Q: This site on ApaG, a protein from Chromohalobacter salexigens, mixes small hydrophobic patches with charged side chains along its strands, next to a glutamine-bearing loop. How does an antibody Fv cover the greasy parts while satisfying the polar ones?

The target is MSELVEHIQVHVEPEYQAGESAPGDQRYVFSYTITVHNRSAHSIQLLARHWKITQSSGKVQEVRGKGVIGQQPLIGPGQQFRYTSRAVLDGPVGVMEGSYTCLDTTEQRAFEVPIAAFRLAGPNQVH

The starting Fv is VH: QVQLVQSGAEVKKPGSSVKVSCKASGYTFSSYLIHWVRQAPGQGLEWMGIILPGYVFRYYNQRFKGRVTITADESTSTAYMELSSLRSEDTAVYYCARGSLGNFLFDYWGQGTLVTVSS VL: DIVMTQTPLSLSVTPGQPASISCRSSQSLVNSAGDSSLHWYLQKPGQSPQLLIYKASNRFSGVPDRFSGSGSGTDFTLKISRVEAEDVGVYYCMQNLGDEDTFGQGTKLEIK

In silico complex, binder last:
Amino acid sequence: MSELVEHIQVHVEPEYQAGESAPGDQRYVFSYTITVHNRSAHSIQLLARHWKITQSSGKVQEVRGKGVIGQQPLIGPGQQFRYTSRAVLDGPVGVMEGSYTCLDTTEQRAFEVPIAAFRLAGPNQVH
Amino acid sequence: QVQLVQSGAEVKKPGSSVKVSCKASGYTFSSYLIHWVRQAPGQGLEWMGIILPGYVFRYYNQRFKGRVTITADESTSTAYMELSSLRSEDTAVYYCARGSLGNFLFDYWGQGTLVTVSS
Amino acid sequence: DIVMTQTPLSLSVTPGQPASISCRSSQSLVNSAGDSSLHWYLQKPGQSPQLLIYKASNRFSGVPDRFSGSGSGTDFTLKISRVEAEDVGVYYCMQNLGDEDTFGQGTKLEIK
């Protein structure tokens, strides 16, 4: 039996939010829209998130919390969950990576879903 | 029978650190959360942090400003809470409590560990 | 932080009489599933806290039916229909909606 995590797909769409940013105040706002697609035969519940944000300066931020956007969504077999959240950086470029802690509700076991690094970049960084 | 047994009372000097242990038995250690809560003498309850043993999931009350570290050792089914840069206001009974994964509720509590910080 | 405010802070009750404890939060405790993330604990003298009521109104296993919880949003109530000597202790409401759990100040219940 293949690992359950191999059937959980995570897609991330980051976007710079110029209207919420203030570069003169070293505030750079990014949204990121994440789709978690459960291609397994089991129901899963997204319990917790862990993000590591590394700016080009080498500064590291960590974000941890219960669920996402105030939810611990239950994602059935073949179903997906999509949400948008924000990251605020004090510089125009960063890399975000992390993991979700999920519950396999069929087996009543926790497992980790890694999230591959993705880039956060302001407008001058993406010609 | 679910049981959480904590280490004994400690007396510490200001500026030092304390590490309280919480040994779990009667259930699968990595299938439940461990919370840490403290209670100063004559005061209410203050949540300190949480861990899921065997996983990366852990986080701490921001009021402690990085003074708290929570760890777990699966081989001994023991969770630990370390509080650094101790002050007299850190004098309290420190509790561990088991939490369910689905709702993060505390169901079984340890007996508590009195930590006294005095010069 | 979500601030939890309990009233009263102390309560003296004749055995067999009802008791009521109020808990108010600084913001709504309704989660995305529609559940109230508000729970009640009892700490009896010399003991560790124990769970009484979860999700505002559900009695935890082994809790007598004289205990009941109600409320939604920001206002919650714990009721004891007939207080018994074993009910003495400090009652805490607790929220776990946010990333950081917070407790009310506690309500000390005593028998007259």

A: It needs both close packing and well-placed polar partners. All structures and outcomes here are computed, and none is confirmed by experiment. HC and LC mark the binder's heavy and light chains, and unmarked residues are the target's. Numbering runs sequentially along each chain.

Q: The starting Fv is our template, the best design so far. The first round is LC S32L + LC D101R. LC Ser32 rests against Gln71, and LC Asp101 forms a salt bridge with Lys66. Does the pair compromise predicted recognition?

A: Yes, severely, and the template stays. No reliable pose emerges. Putting a positive charge where an acid pairs with Lys66 is the likely problem, though neither mutation is isolated.

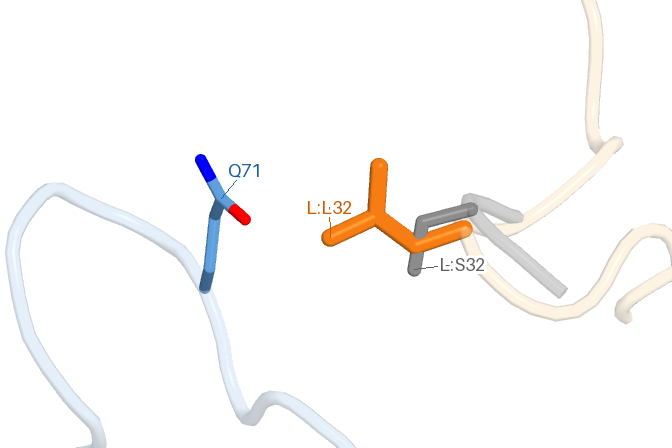
LC S32L near Gln71, with the old binder overlaid on the new pose (old side chain gray, new orange, target blue). Dashes in these pictures mark polar contacts in a single prediction; the text follows the consensus of the predictions, so the two can differ.

Q: In HC F57I + HC F104G, the first ring touches Ala48, and the second Leu47, Lys66 and Gln72. Is this variant predicted to hold on more tightly?

A: Seemingly not; its grip loosens greatly, and it is dropped. Its placement is too uncertain to read contacts, but removing both rings plausibly strips away hydrophobic packing.

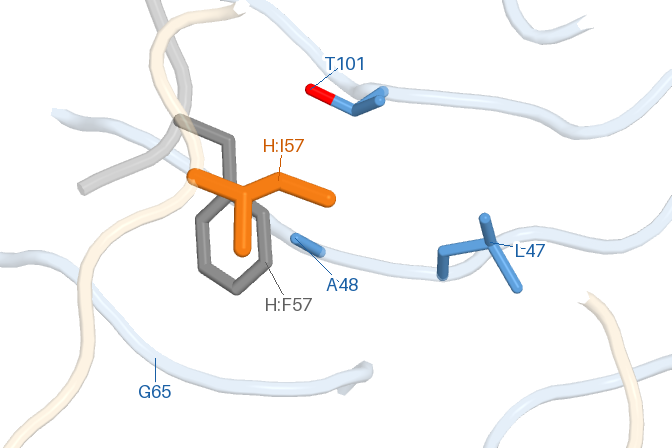
HC F57I with Leu47, Ala48, Gly65 and Thr101.

Q: Take HC L52S + HC Y55V + HC V56L + LC G98Y. HC Leu52 grazes Thr101 and Ala110, while HC Tyr55 hydrogen-bonds to the Ala110 backbone and touches Glu112. Backbone hydrogen bonds link HC Val56 to Arg64 and Glu112, and LC Gly98 to Lys66. Would this be a step backward?

A: Yes, predicted binding worsens. HC Val55 meets Ala110 and Phe111 without the hydrogen bond, HC Leu56 loses Arg64, and LC Asn96 loses its bond to Lys66, although LC Tyr98 keeps its own. The thinner hydrogen bonding may be responsible.

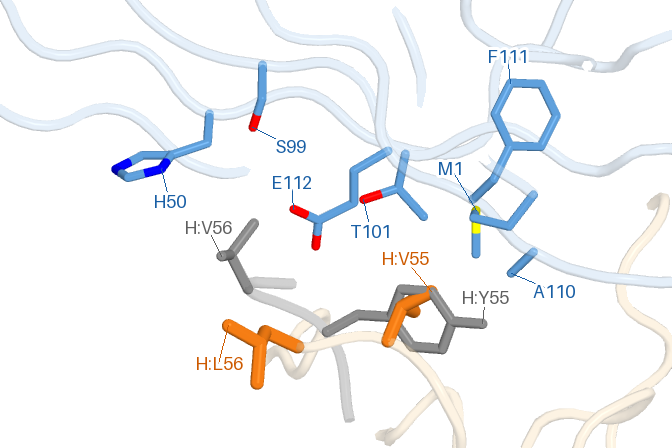
HC Y55V + HC V56L with His50, Thr101, Ala110, Phe111 and Glu112.

Q: HC R58T + HC F104G changes an arginine whose backbone bonds to Arg64, and the ring over Leu47, Lys66 and Gln72. Which bin: stronger binder, weaker binder or no change?

A: A far weaker binder in the prediction, with no dependable pose. Suspicion falls on HC Gly104, shared with the second round, but it never appears alone.

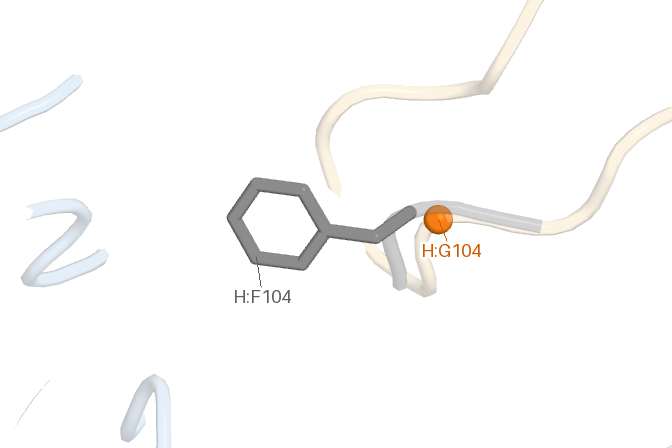
HC F104G, with the old binder overlaid on the new pose.

Q: HC Y55L + HC L101I replaces the tyrosine on Ala110 and Glu112 and the leucine on Leu47. Does it compromise recognition?

A: No, predicted recognition is essentially unaffected, so the template stays. HC Leu55 lies against Ala110, Phe111 and Glu112, and HC Ile101 still reaches Leu47. Hydrophobic packing may make up for the tyrosine's hydrogen bond.

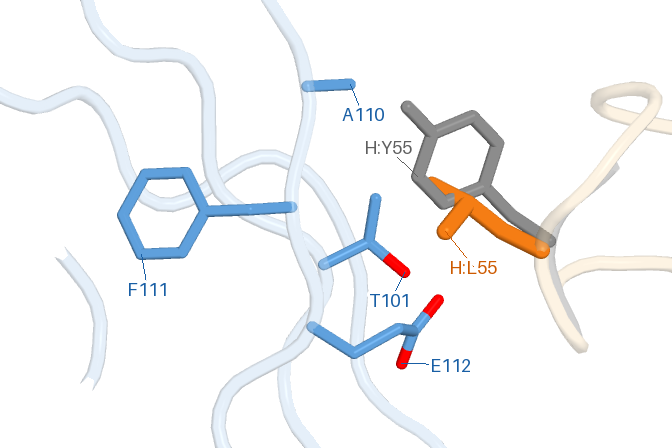
HC Y55L with Thr101, Ala110, Phe111 and Glu112.

Q: In HC L33F + HC R58E + HC F106M + LC E100P, only HC Arg58 has a steady contact, its backbone bond to Arg64. Does the variant hold on more tightly?

A: Seemingly not; its modelled grip stays similar, and it is set aside. HC Glu58 adds a salt bridge to Arg64, but HC Tyr55 and HC Val56 lose contacts with Glu112. Gains and losses may cancel.

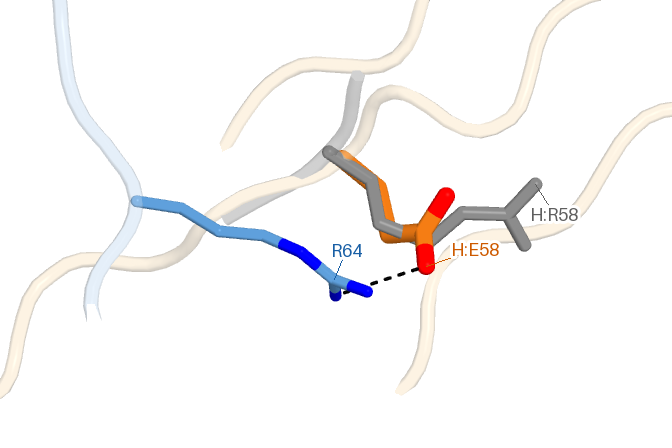
HC R58E with Arg64.

Q: HC Leu101 touches Leu47, HC Gly102 brushes Gln45, and HC Phe104 covers Leu47, Lys66 and Gln72. Would HC L101I + HC G102H + HC F104R be a step backward?

A: Yes, predicted binding worsens sharply, and the binder finds no convincing position. HC Ile101 is tolerated in the fifth round, so repulsion between HC Arg104 and Lys66, or crowding by HC His102, seems the likelier cause.

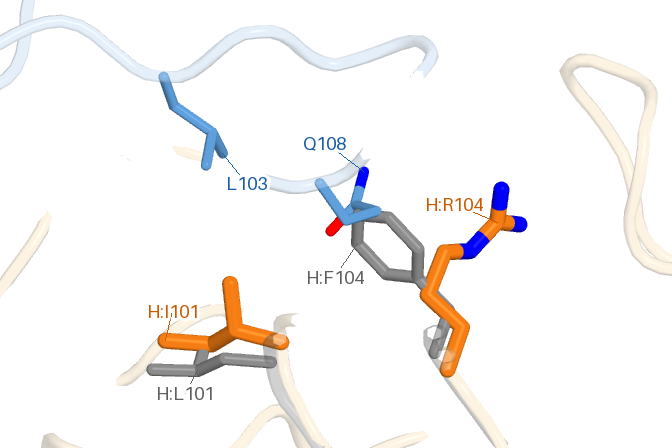
HC L101I + HC F104R near Leu103 and Gln108, with the old binder overlaid on the new pose.

Q: HC F104Q + LC S32L + LC G98Y alters that same ring, the serine on Gln71 and the glycine bonded to Lys66. Stronger, weaker or no change?

A: A stronger predicted binder, and the new template. HC Gln104 hydrogen-bonds to Gln72, LC Leu32 spans Gln71 and Pro73, and LC Tyr98 keeps the backbone bond. Either new contact could help. Since LC Leu32 is acceptable here, LC D101R looks more responsible for the first round.

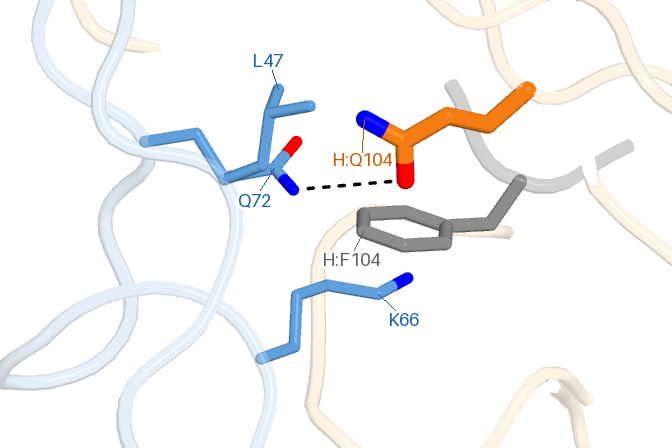
HC F104Q with Leu47, Lys66 and Gln72.

Q: HC Ser31 has no lasting contact, and HC Gln104 bonds to Gln72. Does HC S31R + HC Q104W compromise recognition?

A: Yes, predicted recognition is badly compromised. HC Trp104 covers Leu47, Lys66 and Gln72. HC Arg31 bonds to the Glu107 backbone but sits beside Arg109, and HC Val56 loses its backbone bonds. Repulsion between the arginines may shift the binder.

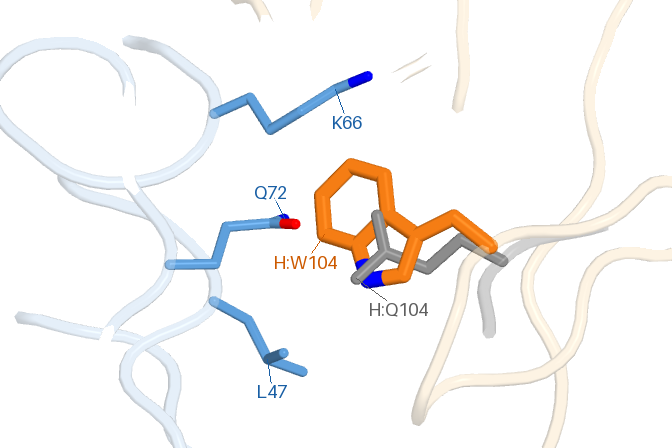
HC Q104W with Leu47, Lys66 and Gln72.

Q: Consider HC Y55F + HC F57L + HC R58E + HC Q104W. In order, the old residues meet Ala110 and Glu112; Leu47, Ala48 and Thr101; the like-charged Arg64; and Gln72. Does this variant hold on more tightly?

A: Seemingly yes, by prediction, and it becomes the template. HC Phe55 lies on Ala110, Phe111 and Glu112, and HC Leu57 on Ala48 and Thr101. HC Glu58 bonds to Arg64 through its backbone, while HC Trp104 covers Leu47 and Lys66 and hydrogen-bonds to Gln72. Relieved repulsion and an indole that both packs and bonds may contribute. This also points to HC Arg31 as the previous round's trouble.

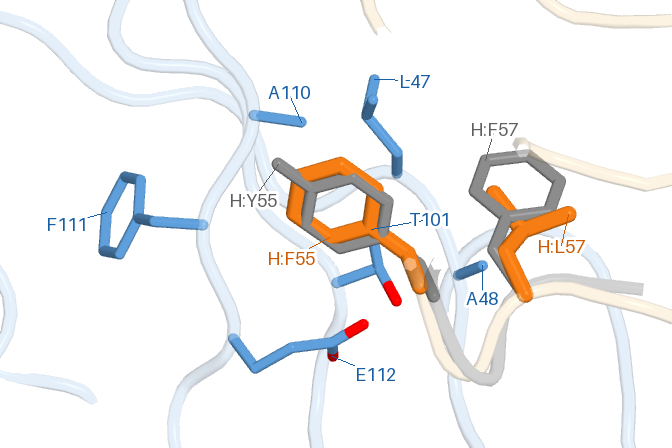
HC Y55F + HC F57L with Leu47, Ala48, Thr101, Ala110, Phe111 and Glu112.

Q: HC Gly102 skims Gln45 and Leu103, and the LC Tyr98 backbone bonds to Lys66. Would HC G102S + LC Y98G be a step backward?

A: No, a small predicted step forward, and both mutations enter the template. HC Ser102 makes no stable contact, and LC Gly98 only grazes Lys66. HC Tyr59 gains packing against Lys66, but hydrogen bonds to Arg64 and Gln72 disappear, so the contacts do not clearly explain the gain.

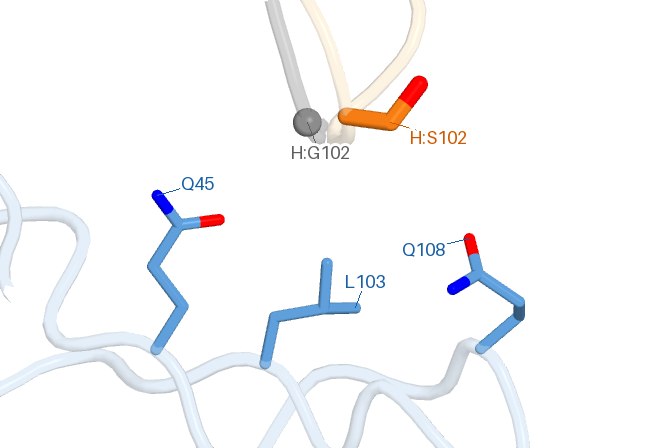
HC G102S with Gln45, Leu103 and Gln108.

Q: HC Phe106 has no steady target partner, and LC Leu32 rests on Gln71 and Pro73. Is HC F106M + LC L32N stronger, weaker or unchanged?

A: No real change is predicted, and the template stands. LC Asn32 keeps Gln71 without Pro73, and HC Glu58 regains its backbone bond to Arg64. The Pro73 contact seems dispensable.

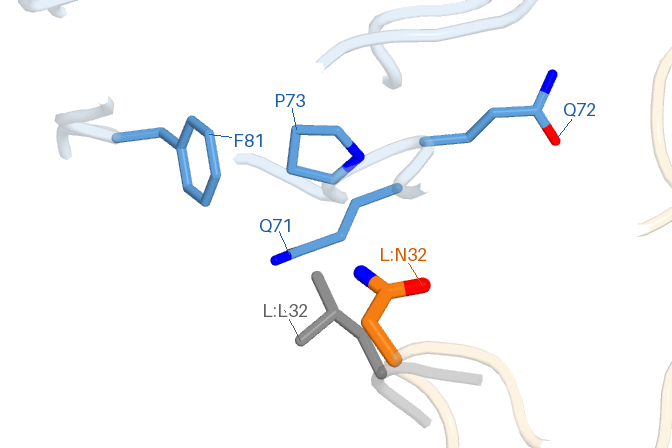
LC L32N with Gln71, Gln72, Pro73 and Phe81.

Q: Next is HC L57I + HC E58Q + HC W104F + LC L32S. The old residues touch Ala48 and Thr101; Arg64, faintly; Leu47 and Lys66; and Gln71 and Pro73. Is recognition compromised?

A: Yes, heavily, in the prediction. The replacements keep most of those contacts, but HC Phe55 and HC Val56 lose contacts with Glu112, and HC Val56 leaves His50. The beta-branched HC Ile57 might distort this loop, though the mutations cannot be separated.

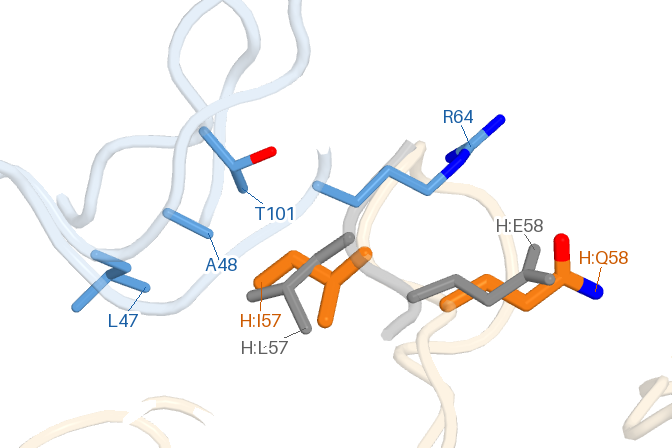
HC L57I + HC E58Q with Leu47, Ala48, Arg64 and Thr101.

Q: HC Leu101 touches Leu103, LC Leu97 and LC Gly98 brush Lys66, and LC Asp99 pairs with Arg49 and bonds to the Lys66 backbone. Does HC L101F + LC L97E + LC G98W + LC D99Q hold on more tightly?

A: Seemingly not; its computed grip loosens drastically, leaving no trustworthy pose. Losing the aspartate's charge or forcing in larger rings could each be to blame.

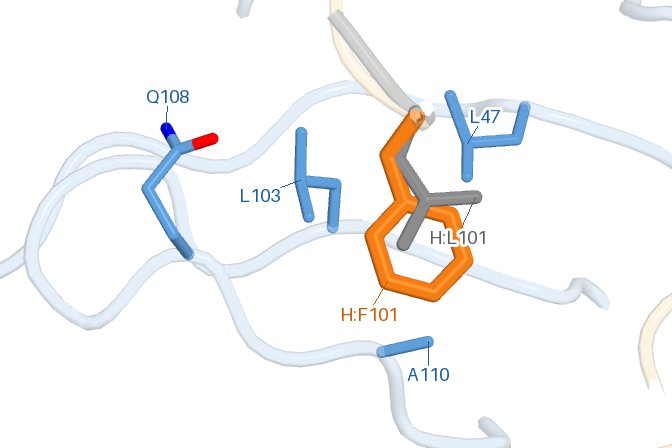
HC L101F with Leu47, Leu103, Gln108 and Ala110.

Q: HC Tyr59 lies along Arg64, Gly65 and Lys66, while LC Leu97 skims Lys66 and Gly70. Would HC Y59S + LC L97Y be a step backward?

A: Yes, expected binding worsens greatly. LC Tyr97 gains a hydrogen bond to Gln71, but HC Ser59 holds nothing steadily, and HC Val56 loses its bonds to Arg64 and Glu112. The HC Tyr59 ring probably braces its loop against the target strand.

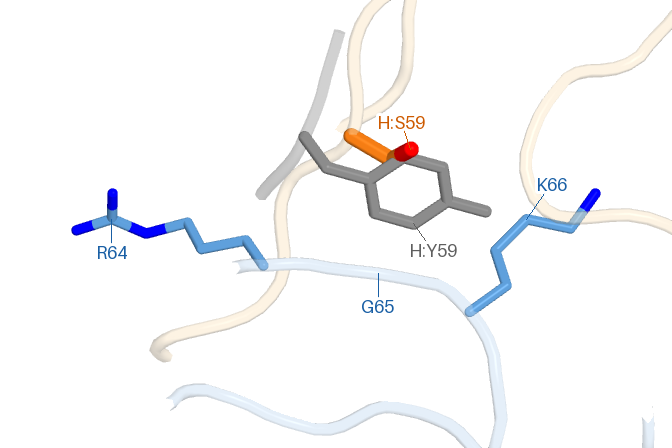
HC Y59S with Arg64, Gly65 and Lys66.

Q: HC Trp104 covers Leu47 and Lys66, LC Gly98 grazes Lys66, and LC Glu100 has no regular contact. Where does HC W104F + LC G98D + LC E100P fall: stronger, weaker or no change?

A: A weaker predicted binder. HC Phe104 keeps the same partners, LC Asp98 just reaches Gly70, and LC Pro100 stays uninvolved. The contacts offer little explanation.

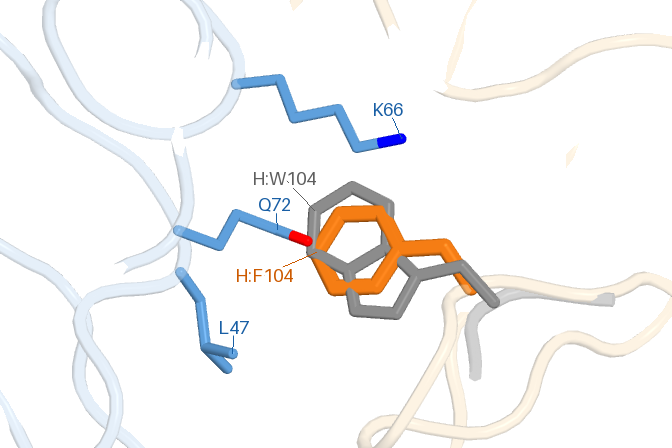
HC W104F with Leu47, Lys66 and Gln72.

Q: In HC S102L + HC F106M + LC L32S + LC N96G, neither HC residue has a steady contact, LC Leu32 touches Gln71 and Pro73, and the LC Asn96 backbone bonds to Lys66. Does recognition suffer?

A: Yes, predicted recognition falls steeply. HC Leu102 reaches Leu103, LC Ser32 bonds to the Gln72 backbone, and LC Gly96 keeps its bond. However, HC Val56 loses contacts with His50, Arg64 and Glu112, suggesting that the binder shifts at that loop's expense.

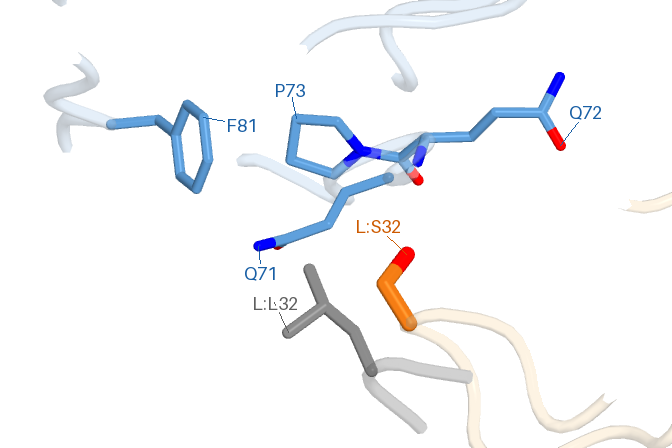
LC L32S with Gln71, Gln72, Pro73 and Phe81.

Q: HC W104F + LC D35N replaces the tryptophan on Leu47 and Lys66 and an aspartate without a stable contact. Does it hold on more tightly?

A: Seemingly not; its predicted grip stays similar, and the template remains. HC Phe104 covers the same residues, so the smaller ring appears sufficient. The earlier setbacks containing HC W104F probably owe more to the accompanying mutations.

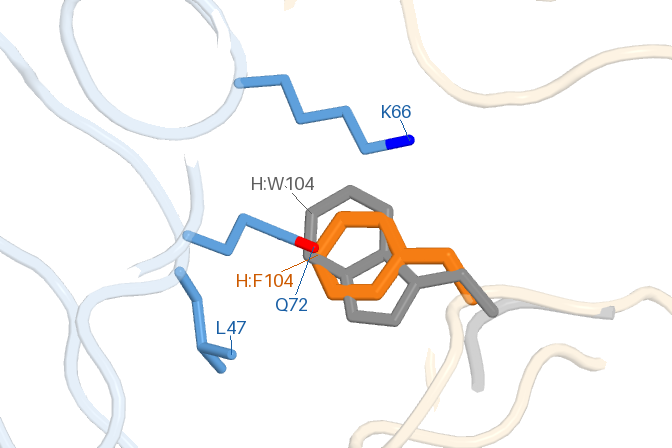
HC W104F with Leu47, Lys66 and Gln72.

Q: LC Leu32 sits on Gln71 and Pro73, and LC Glu100 has no steady partner. Would LC L32N + LC E100P be a step backward?

A: No, a slight step forward in predicted binding, and both are kept. LC Asn32 hydrogen-bonds to Gln71. LC Pro100 has no lasting contact, but neighbouring LC Asp99 now leans on Lys66, and HC Leu57 gains Leu47 and a backbone bond to Thr101. Proline may stiffen its loop helpfully, though neither mutation is tested alone.

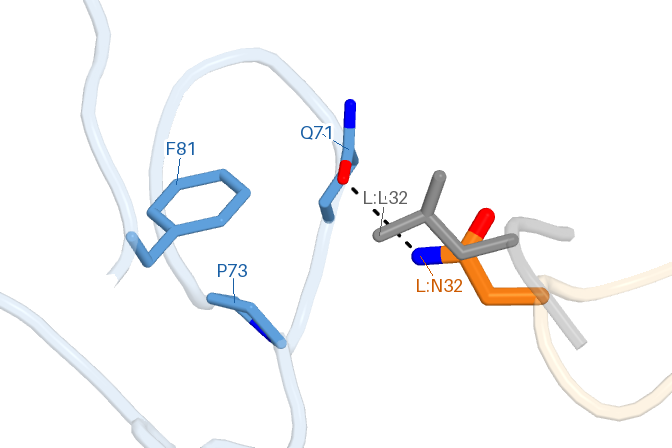
LC L32N with Gln71, Pro73 and Phe81.

Q: Which design is best overall?

A: That latest template, which has a confidently modelled interface and is predicted to bind far better than the start. It carries HC Y55F + HC F57L + HC R58E + HC G102S + HC F104W + LC S32N + LC E100P.

Its sequence is VH: QVQLVQSGAEVKKPGSSVKVSCKASGYTFSSYLIHWVRQAPGQGLEWMGIILPGFVLEYYNQRFKGRVTITADESTSTAYMELSSLRSEDTAVYYCARGSLSNWLFDYWGQGTLVTVSS VL: DIVMTQTPLSLSVTPGQPASISCRSSQSLVNNAGDSSLHWYLQKPGQSPQLLIYKASNRFSGVPDRFSGSGSGTDFTLKISRVEAEDVGVYYCMQNLGDPDTFGQGTKLEIK

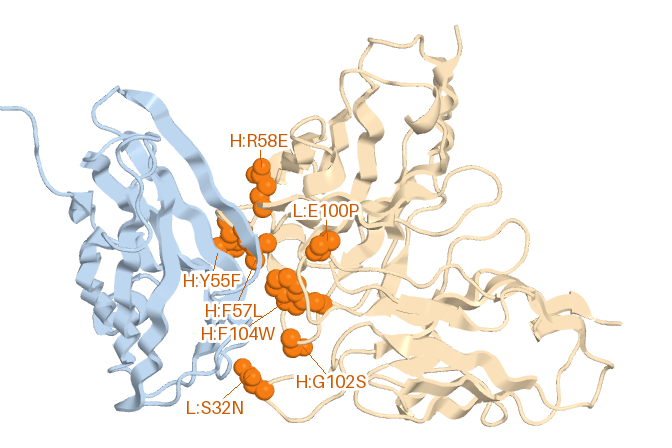
The whole final complex, with the target pale blue, the binder pale orange and side chains that differ from the start as orange spheres.

Q: What does this target want from a binder?

A: The predictions favor a well-seated second HC binding loop. That means a sizeable hydrophobic side chain at HC 55 against Ala110 and Glu112, leucine or phenylalanine at HC 57 over Ala48, and HC Tyr59 along Arg64 to Lys66. The HC Val56 backbone should stay bonded to Arg64 and Glu112, since several large setbacks disturb it. Glutamate at HC 58 avoids a like charge beside Arg64.

Around Lys66, they favor keeping the acidic LC Asp99 and LC Asp101 and the backbone bond from LC Asn96. HC 104 can offer tryptophan or phenylalanine to Leu47 and Lys66, or glutamine to Gln72. Asparagine or leucine suits LC 32 beside Gln71.

They disfavor variants that put arginine near Lys66 or Arg109, or shrink HC 104 to glycine or HC 59 to serine. Because every round combines mutations, these preferences for single positions remain inferences.